# Variants of an antibody Fv against a Sphingomonadales DUF465 protein

The target, a DUF465 domain-containing protein: MSQHTPNELTKIFARDREVVTRLKASDAHFARLADEYHEVNRQVHRIEAETEAASDERFETLKKQRLKLLDELTAIVSHARTAA

The starting Fv: VH: QVQLVQSGAEVKKPGASVKVSCKAFGYTFTEKNIHWVRQAPGQGLEWVGWISPKYGDTNYAQKFQGRVTMTRDTSISTAYMELSRLRSDDTAVYYCARRSKRWGPLGIWGQGTMVTVSS VL: DIQMTQSPSSVSASVGDRVTIACRASESVESFLNWYQQRPGKAPQLLIYAASKLHSGVPSRFSGSGSGTDFTLTINSLQPEDFATYYCQQSYRIPRTFGGGTKLEIK

Structure prediction before any mutation:
């Protein structure tokens, strides 16, 4: 669908693909966070592409949510990498 | 300063095509869509469509689907609108414009290009 | 497509008057409603965005209000440079659509 969507998790975690695949299959919390990240990221990119309008406040809120989700996802991936 | 500069007036016969250019200055051309809006003499404003300069993706109002083609050349920061199979009711001023806020308003406008279609 | 209906289509007024122009959307556009001024022979210029926010450099005698489907542009203390045509436009959905315009003429 979004072949040109920047900031996709598959690209961000390209060096941890197997860890991410395992986590999505076995950790419901990680899977929910990943789904939330994808949805927020799609919204940010629709606004940047002008297919959806947004207030400045909403756009900033979405970017902050995306960063928070990425931080949480990164922490889980990092822990799973070192535990392996 | 941010500026959009359009090509000069055109006179065409029915059935021909016209290609209008819009050169961007003062900002990174690939970061904002270029919208095209037309205005027939004595009439209101009509949105034709847009192009994303970064990816070349377009969106056209249904009325123009199949007759309009929007392109760009990122190396010279220029967008183009080509309208084919011209009719006399395509006579209008054609504007390019750019969003100025995330809220979506068109805050930057070109000076307009008059296209006259007459037999 | 979201249809935008402006009223009146024209209005005659004197310098110093208060003028009110209405814009109605066929479905909610929330606050993604913009107002433009177009002087004869010129490109449109942004006046108001987000229903009520003044664009940079726009005099405070212009104001906008409304949300959802019903919007109003008000010009307080009309000046000679204000006679022009005014357009509303929604930026909520594609295609972007404009109202039919309101021509403001000086008596």
């Amino acid at each position: 669908m979004s072949q040109h969507t920047p900031n996709e998790l598959t690209k961000i975690f390209a060096r941890d693909r197997e860890v991410v695949t395992r986590l999505k299959a076995s950790d419901a919390h990680f899977a929910r966070l990943a789904d939330e990240y994808h949805e927020v990221n799609r919204q940010v990119h629709r606004i940047e592409a002008e297919t959806e309008a947004a207030s400045d406040e909403r756009f900033e809120t979405l970017k902050k949510q995306r960063l928070k989700l990425l931080d949480e996802l990164t922490a889980i991936v990092s822990h799973a990498r070192t535990a392996a | 300063q941010v500026q959009l500069v359009q090509s000069g007036a055109e006179v065409k016969k029915p059935g021909a095509s016209v290609k209008v250019s819009c050169k961007a200055f003062g900002y990174t051309f690939t970061e904002k869509n270029i919208h095209w809006v037309r205005q027939a003499p004595g009439q209101g404003l009509e949105w034709v469509g847009w192009i994303s300069p970064k990816y070349g993706d377009t969106n056209y109002a249904q009325k123009f689907q199949g007759r309009v083609t929007m392109t760009r050349d990122t190396s010279i920061s220029t967008a183009y609108m080509e309208l084919s199979r011209l009719r006399s009711d395509d006579t209008a001023v054609y504007y390019c414009a750019r969003r100025s806020k995330r809220w979506g308003p068109l805050g930057i406008w070109g000076q307009g290009t008059m296209v006259t279609v007459s037999s | 497509d979201i249809q935008m209906t402006q009223s009146p289509s024209s209005v005659s007024a004197s310098v110093g008057d208060r003028v009110t122009i209405a814009c109605r959307a066929s479905e909610s556009v929330e606050s993604f409603l913009n107002w433009y001024q177009q002087r004869p022979g010129k490109a449109p210029q942004l006046l108001i965005y987000a229903a009520s926010k003044l664009h940079s450099g726009v005099p405070s005698r212009f104001s906008g209000s409304g949300s959802g489907t019903d919007f109003t542009l008000t010009i307080n203390s009309l000046q000679p440079e204000d006679f022009a045509t005014y357009y509303c436009q929604q930026s909520y959905r594609i295609p972007r659509t404009f109202g039919g315009g309101t021509k403001l003429e000086i008596k």

Binder residues carry H: or L: for the heavy or light chain, and unprefixed residues are the target's, so H4 is a target histidine. Numbering runs sequentially along each chain and follows no antibody scheme. All structures and binding effects here were computed, not measured.

The site was the target loop from E50 to S55 and its flanking helices. H:N33, H:H35, H:R99 and L:R96 made polar contacts with E50. H:W50 and L:I94 lay against T51, L:F32 against A53 and A54, and H:W103 against S55. H:R102 reached A54 and F59, while H:Y55 met H4 near the target's N-terminus.

Each variant was compared with its parent, the best design up to that point.

## N to D at H:33, H to Y at H:35, W to A at H:50

Computational scoring placed this variant below the parent. Originally, H:N33 hydrogen-bonded to the A49 backbone and, through its own backbone, to E50. H:H35 also bonded to E50, and H:W50 covered T51.

No reliable pose emerged for the variant. Aspartate may have repelled E50, tyrosine may have crowded it, and alanine offered T51 little surface, but these effects could not be separated.

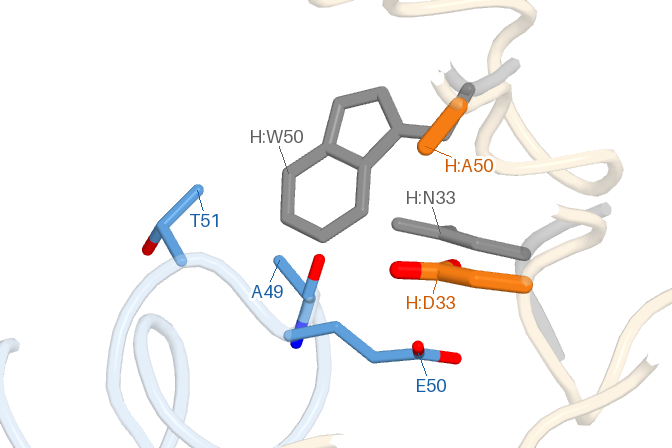
N to D at H:33 and W to A at H:50 on the parent's pose, with old side chains gray, new ones orange, and target A49, E50 and T51 blue. These views use one predicted model apiece and draw its polar contacts as dashes; only those that persist from model to model count as bonds in the text.

## I to V at L:94

With valine at position L:94, the Fv was predicted to bind about as well as the parent. Isoleucine had rested against T51, whereas valine, one carbon smaller, only grazed E50 and T51. H:R102 picked up contact with I47. The trimming seemed tolerable but was not kept.

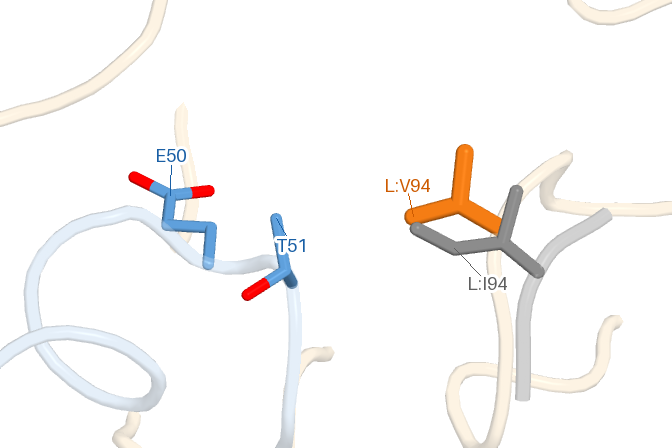
I to V at L:94, beside target E50 and T51.

## K to Y at H:32, R to S at H:99, R to K at L:96

The short version for these edits: binding was predicted to worsen. H:K32 had only brushed E50, but H:R99 had formed a salt bridge with it and a hydrogen bond to the I47 backbone. L:R96 had bonded to the E50 backbone. The variant could not be placed with confidence. Losing the arginines' guanidinium groups was a plausible cause, though no edit was isolated.

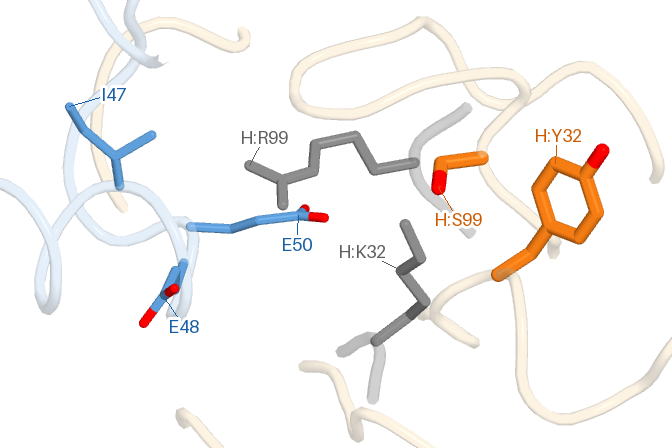
R to S at H:99 and K to Y at H:32, with target I47, E48 and E50.

## N to G at H:33

Modelled with the target, the glycine variant seemed a weaker binder. Asparagine had bonded to the A49 backbone and nestled against E50, while glycine gave no dependable pose. It removed the side chain and may also have loosened the stretch of binder backbone that bonded to E50.

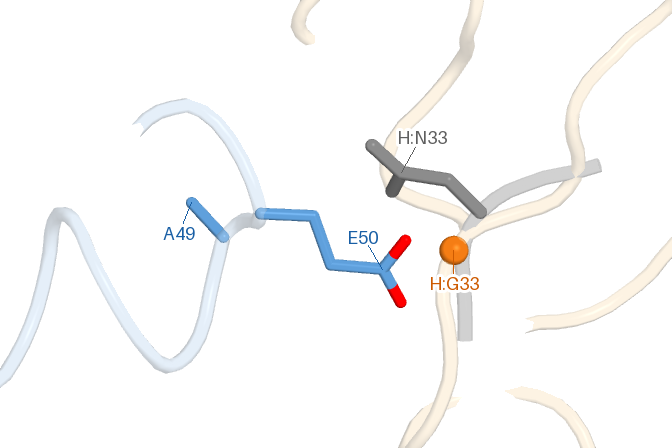
N to G at H:33, next to target A49 and E50.

## N to A at H:33

Consider alanine at the same position, which also worsened predicted binding. The pose was again uncertain. Alanine is less flexible than glycine, so a floppy backbone was unlikely to be the whole explanation. Both lacked a polar side chain to offer A49 or E50, which seemed the likelier problem.

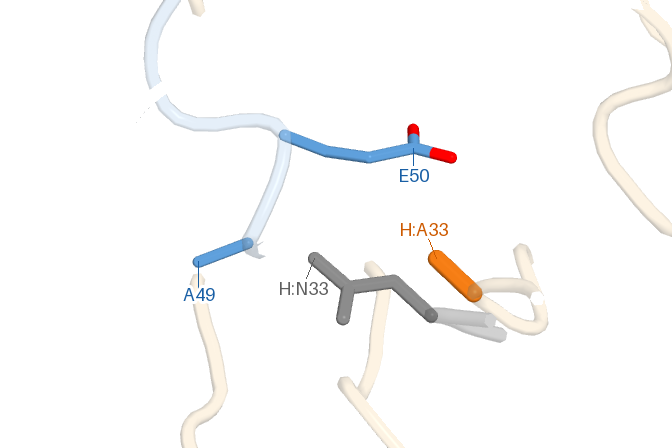
N to A at H:33, next to target A49 and E50.

## Y to D at H:55, R to K at H:99, F to L at L:32

As a result of these edits, computed affinity decreased. The parent had aromatic rings against H4 (H:Y55) and against A53 and A54 (L:F32). The variant lost both rings and had no trustworthy pose. Lysine kept the charge at H:99 but may have been unable to span E50 and I47 as arginine did. Any of the edits could have been responsible.

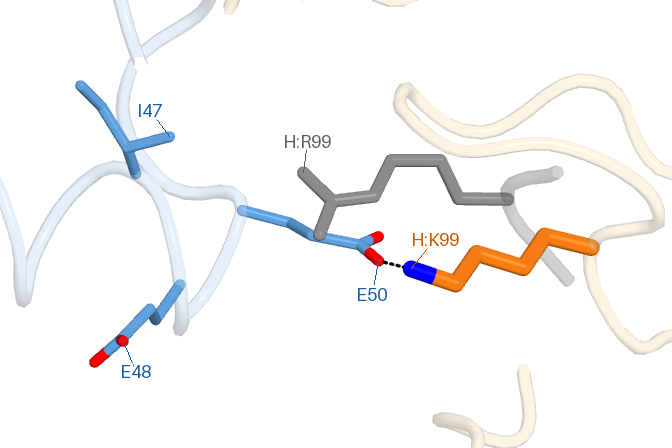
R to K at H:99, with target I47, E48 and E50.

## W to R at H:103

The prediction ranked arginine at position H:103 below the parent. Tryptophan had leaned on S55, and no convincing complex emerged for its replacement, so the contacts did not explain the loss. Extra positive charge might have looked attractive near D56, but it may have sat poorly in an already basic CDR-H3.

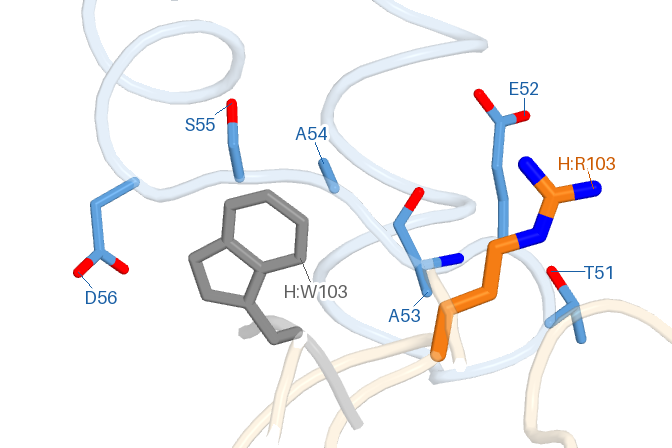
W to R at H:103 on the parent's pose, with target T51 through D56.

## K to R at H:32, N to S at H:33, Y to F at H:55

This variant was modelled as roughly as effective a binder as the parent. H:S33 hydrogen-bonded to E50, suggesting that a small polar residue could stand in for asparagine, while H:R32 and H:F55 made no lasting contact.

Elsewhere, H:K101 gained contact with D56, and H:R102 gained hydrogen bonds to I47 and D56. However, H:W50 left T51, and the bonds from H:R99 to I47 and from L:R96 to E50 disappeared. Gains and losses may have cancelled, and the parent stayed.

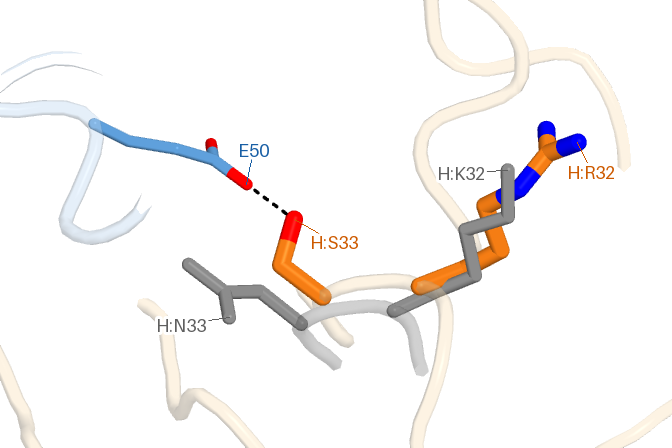
N to S at H:33 and K to R at H:32 near target E50, with the parent laid onto the variant's pose.

## W to Y at H:50, R to V at H:99, F to L at L:32

In short, the model pointed to worse binding. These positions had contacted T51, E50 and I47, and A53 and A54, respectively, and the new contacts could not be resolved. Valine could not form the E50 salt bridge, and the other, smaller replacements may have fitted more loosely. Their separate costs were unknown.

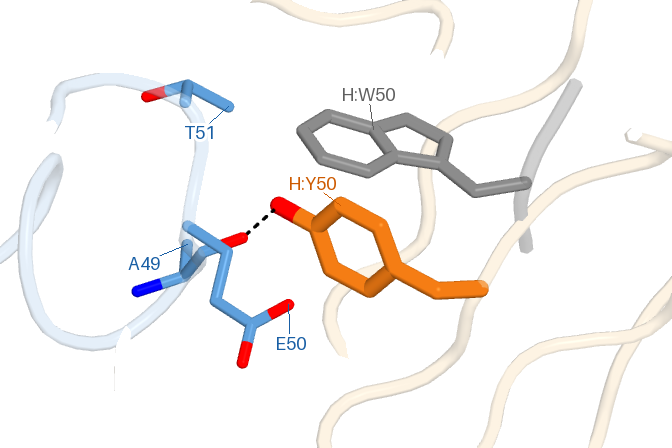
W to Y at H:50, with target A49, E50 and T51.

## Y to F at H:55

In the modelled complex, phenylalanine at position H:55 appeared to give a stronger binder. The ring still lay against H4, although tyrosine's hydrogen bond to the H4 backbone was gone. Perhaps that bond had not repaid the cost of stripping water from the hydroxyl, but the contacts alone did not explain the gain. This variant became the parent.

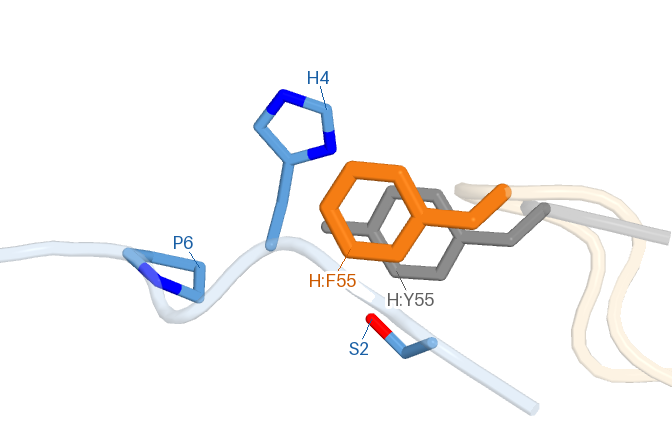
Y to F at H:55, with target S2, H4 and P6.

## F to Y at H:55, D to E at H:57, F to Y at L:32

Take these conservative edits, which together weakened predicted binding. H:F55 had touched H4 and H:D57 had touched M1, and neither replacement held a steady contact. L:Y32 stayed against A53 and A54, while H:R102 and H:W103 gained backbone hydrogen bonds with A54. Releasing the target's N-terminus may have outweighed those gains. The parent kept H:F55.

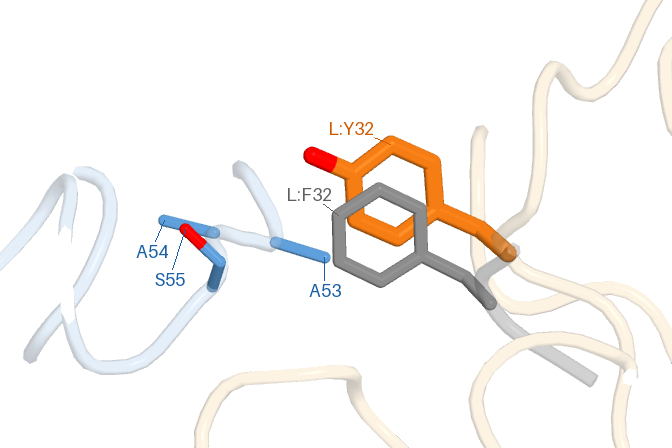
F to Y at L:32, with target A53, A54 and S55.

## R to A at H:99

With this edit alone, expected affinity fell sharply. Arginine had lain along E50, paired with its charge and bonded to the I47 backbone. A methyl side chain could replace neither polar interaction, and the variant had no well-defined pose. This tied a large loss directly to H:R99, which had previously changed only alongside other residues.

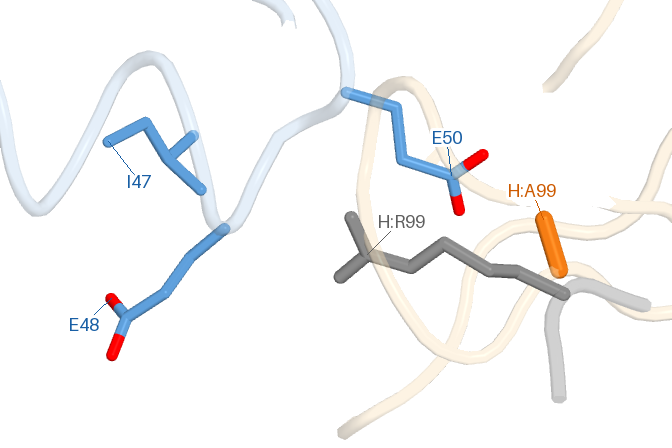
R to A at H:99 on the parent's pose, with target I47, E48 and E50.

## W to D at H:103

The calculation put aspartate at position H:103 about level with the parent. Tryptophan's contact with S55 gave way to a backbone-to-backbone hydrogen bond with A54, while the new carboxylate sat close to the similarly charged D56. Bond and repulsion may have offset each other. The edit was not kept, but it suggested that the large ring was dispensable.

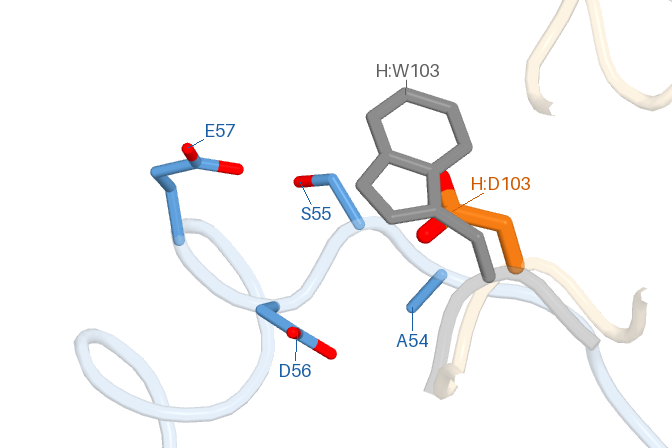
W to D at H:103, with target A54, S55, D56 and E57.

## R to P at H:102

The proline variant was predicted to be a stronger binder than its parent. Like arginine, proline sat against D56 and F59. Its neighbour H:W103 gained a backbone hydrogen bond with A54, although H:W50 lost contact with T51. Proline restricts backbone rotation, so it may have held CDR-H3 in a shape suited to the target loop. The edit was carried forward with H:F55.

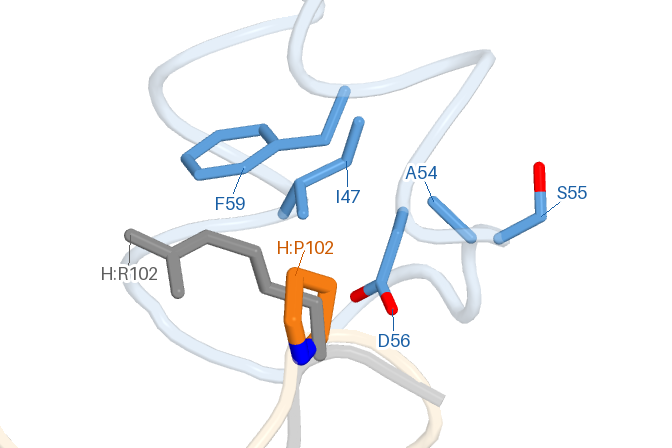
R to P at H:102, with target I47, A54, S55, D56 and F59.

## F to Y at H:55, W to S at H:103, S to E at L:31

The short version here: better predicted binding. H:Y55 rested on H4 as phenylalanine had. H:S103 kept the backbone bond with A54 but gave up contact with S55. L:E31 just brushed S55, where serine had made no stable contact.

Elsewhere, H:K101 formed a salt bridge with D56, H:P102 gained a backbone bond with A54, and H:W50 returned to T51. A smaller residue at H:103 may have let CDR-H3 settle closer, but no single edit could be credited. All three passed into the new parent.

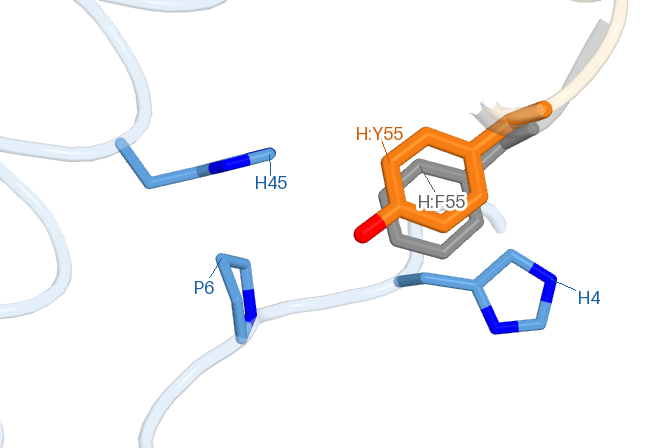
F to Y at H:55, with target H4, P6 and H45.

## R to S at H:99

Modelled against the target, the serine variant looked a far weaker binder. Arginine's contacts with E50 and I47 vanished, and serine found no steady partner. The pose shifted, and H:N33 lost its hold on A49 and E50. New contacts of H:W50 with A49, H:Y55 with P6 and H:P102 with I47 did not compensate. The arginine apparently helped position the whole interface, and it was retained.

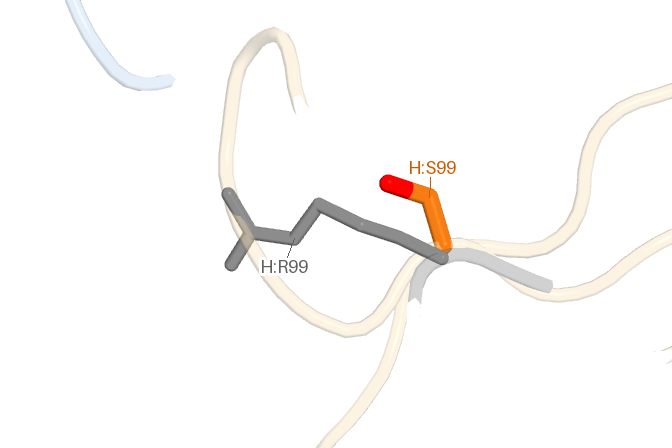
R to S at H:99, with the parent laid onto the variant's pose.

## The final design and what the target wants

The best design overall was: VH: QVQLVQSGAEVKKPGASVKVSCKAFGYTFTEKNIHWVRQAPGQGLEWVGWISPKYGDTNYAQKFQGRVTMTRDTSISTAYMELSRLRSDDTAVYYCARRSKPSGPLGIWGQGTMVTVSS VL: DIQMTQSPSSVSASVGDRVTIACRASESVEEFLNWYQQRPGKAPQLLIYAASKLHSGVPSRFSGSGSGTDFTLTINSLQPEDFATYYCQQSYRIPRTFGGGTKLEIK

It differed from the start by R to P at position H:102, W to S at position H:103 and S to E at position L:31, with H:55 back at tyrosine. It was predicted to bind far better than the start, with moderate confidence in the modelled interface.

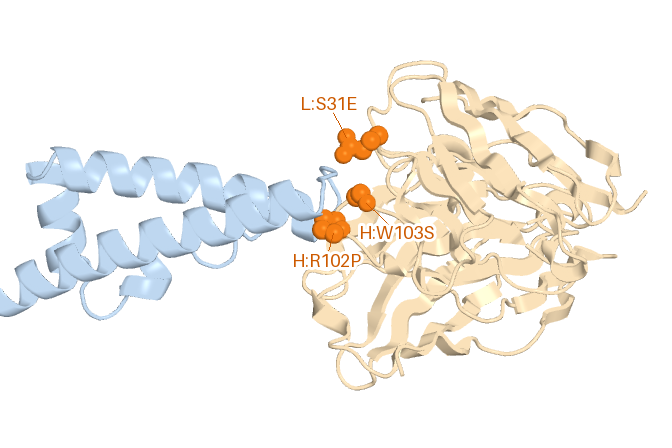
The final complex, with the target pale blue, the binder pale orange and side chains that differ from the start as orange spheres.

Above all, the predictions favored a polar pocket around E50. That meant arginine at H:99 and a neutral hydrogen-bonding residue at H:33, supported by H:H35 and L:R96. Around it, hydrophobic side chains covered the target loop: H:W50 and L:I94 at T51, with valine tolerated at L:94, and L:F32 at A53 and A54. An aromatic ring at H:55 suited H4, and phenylalanine beat tyrosine in the only isolated comparison.

In CDR-H3, the predictions favored proline at H:102 and, as part of a combined edit, serine at H:103, both pairing with the A54 backbone. H:K101 and L:K53 met the acidic D56 and E57, though neither lysine was varied.

The edits to avoid, on these predictions, were replacing H:R99, cutting H:33 back to glycine or alanine, and putting arginine at H:103.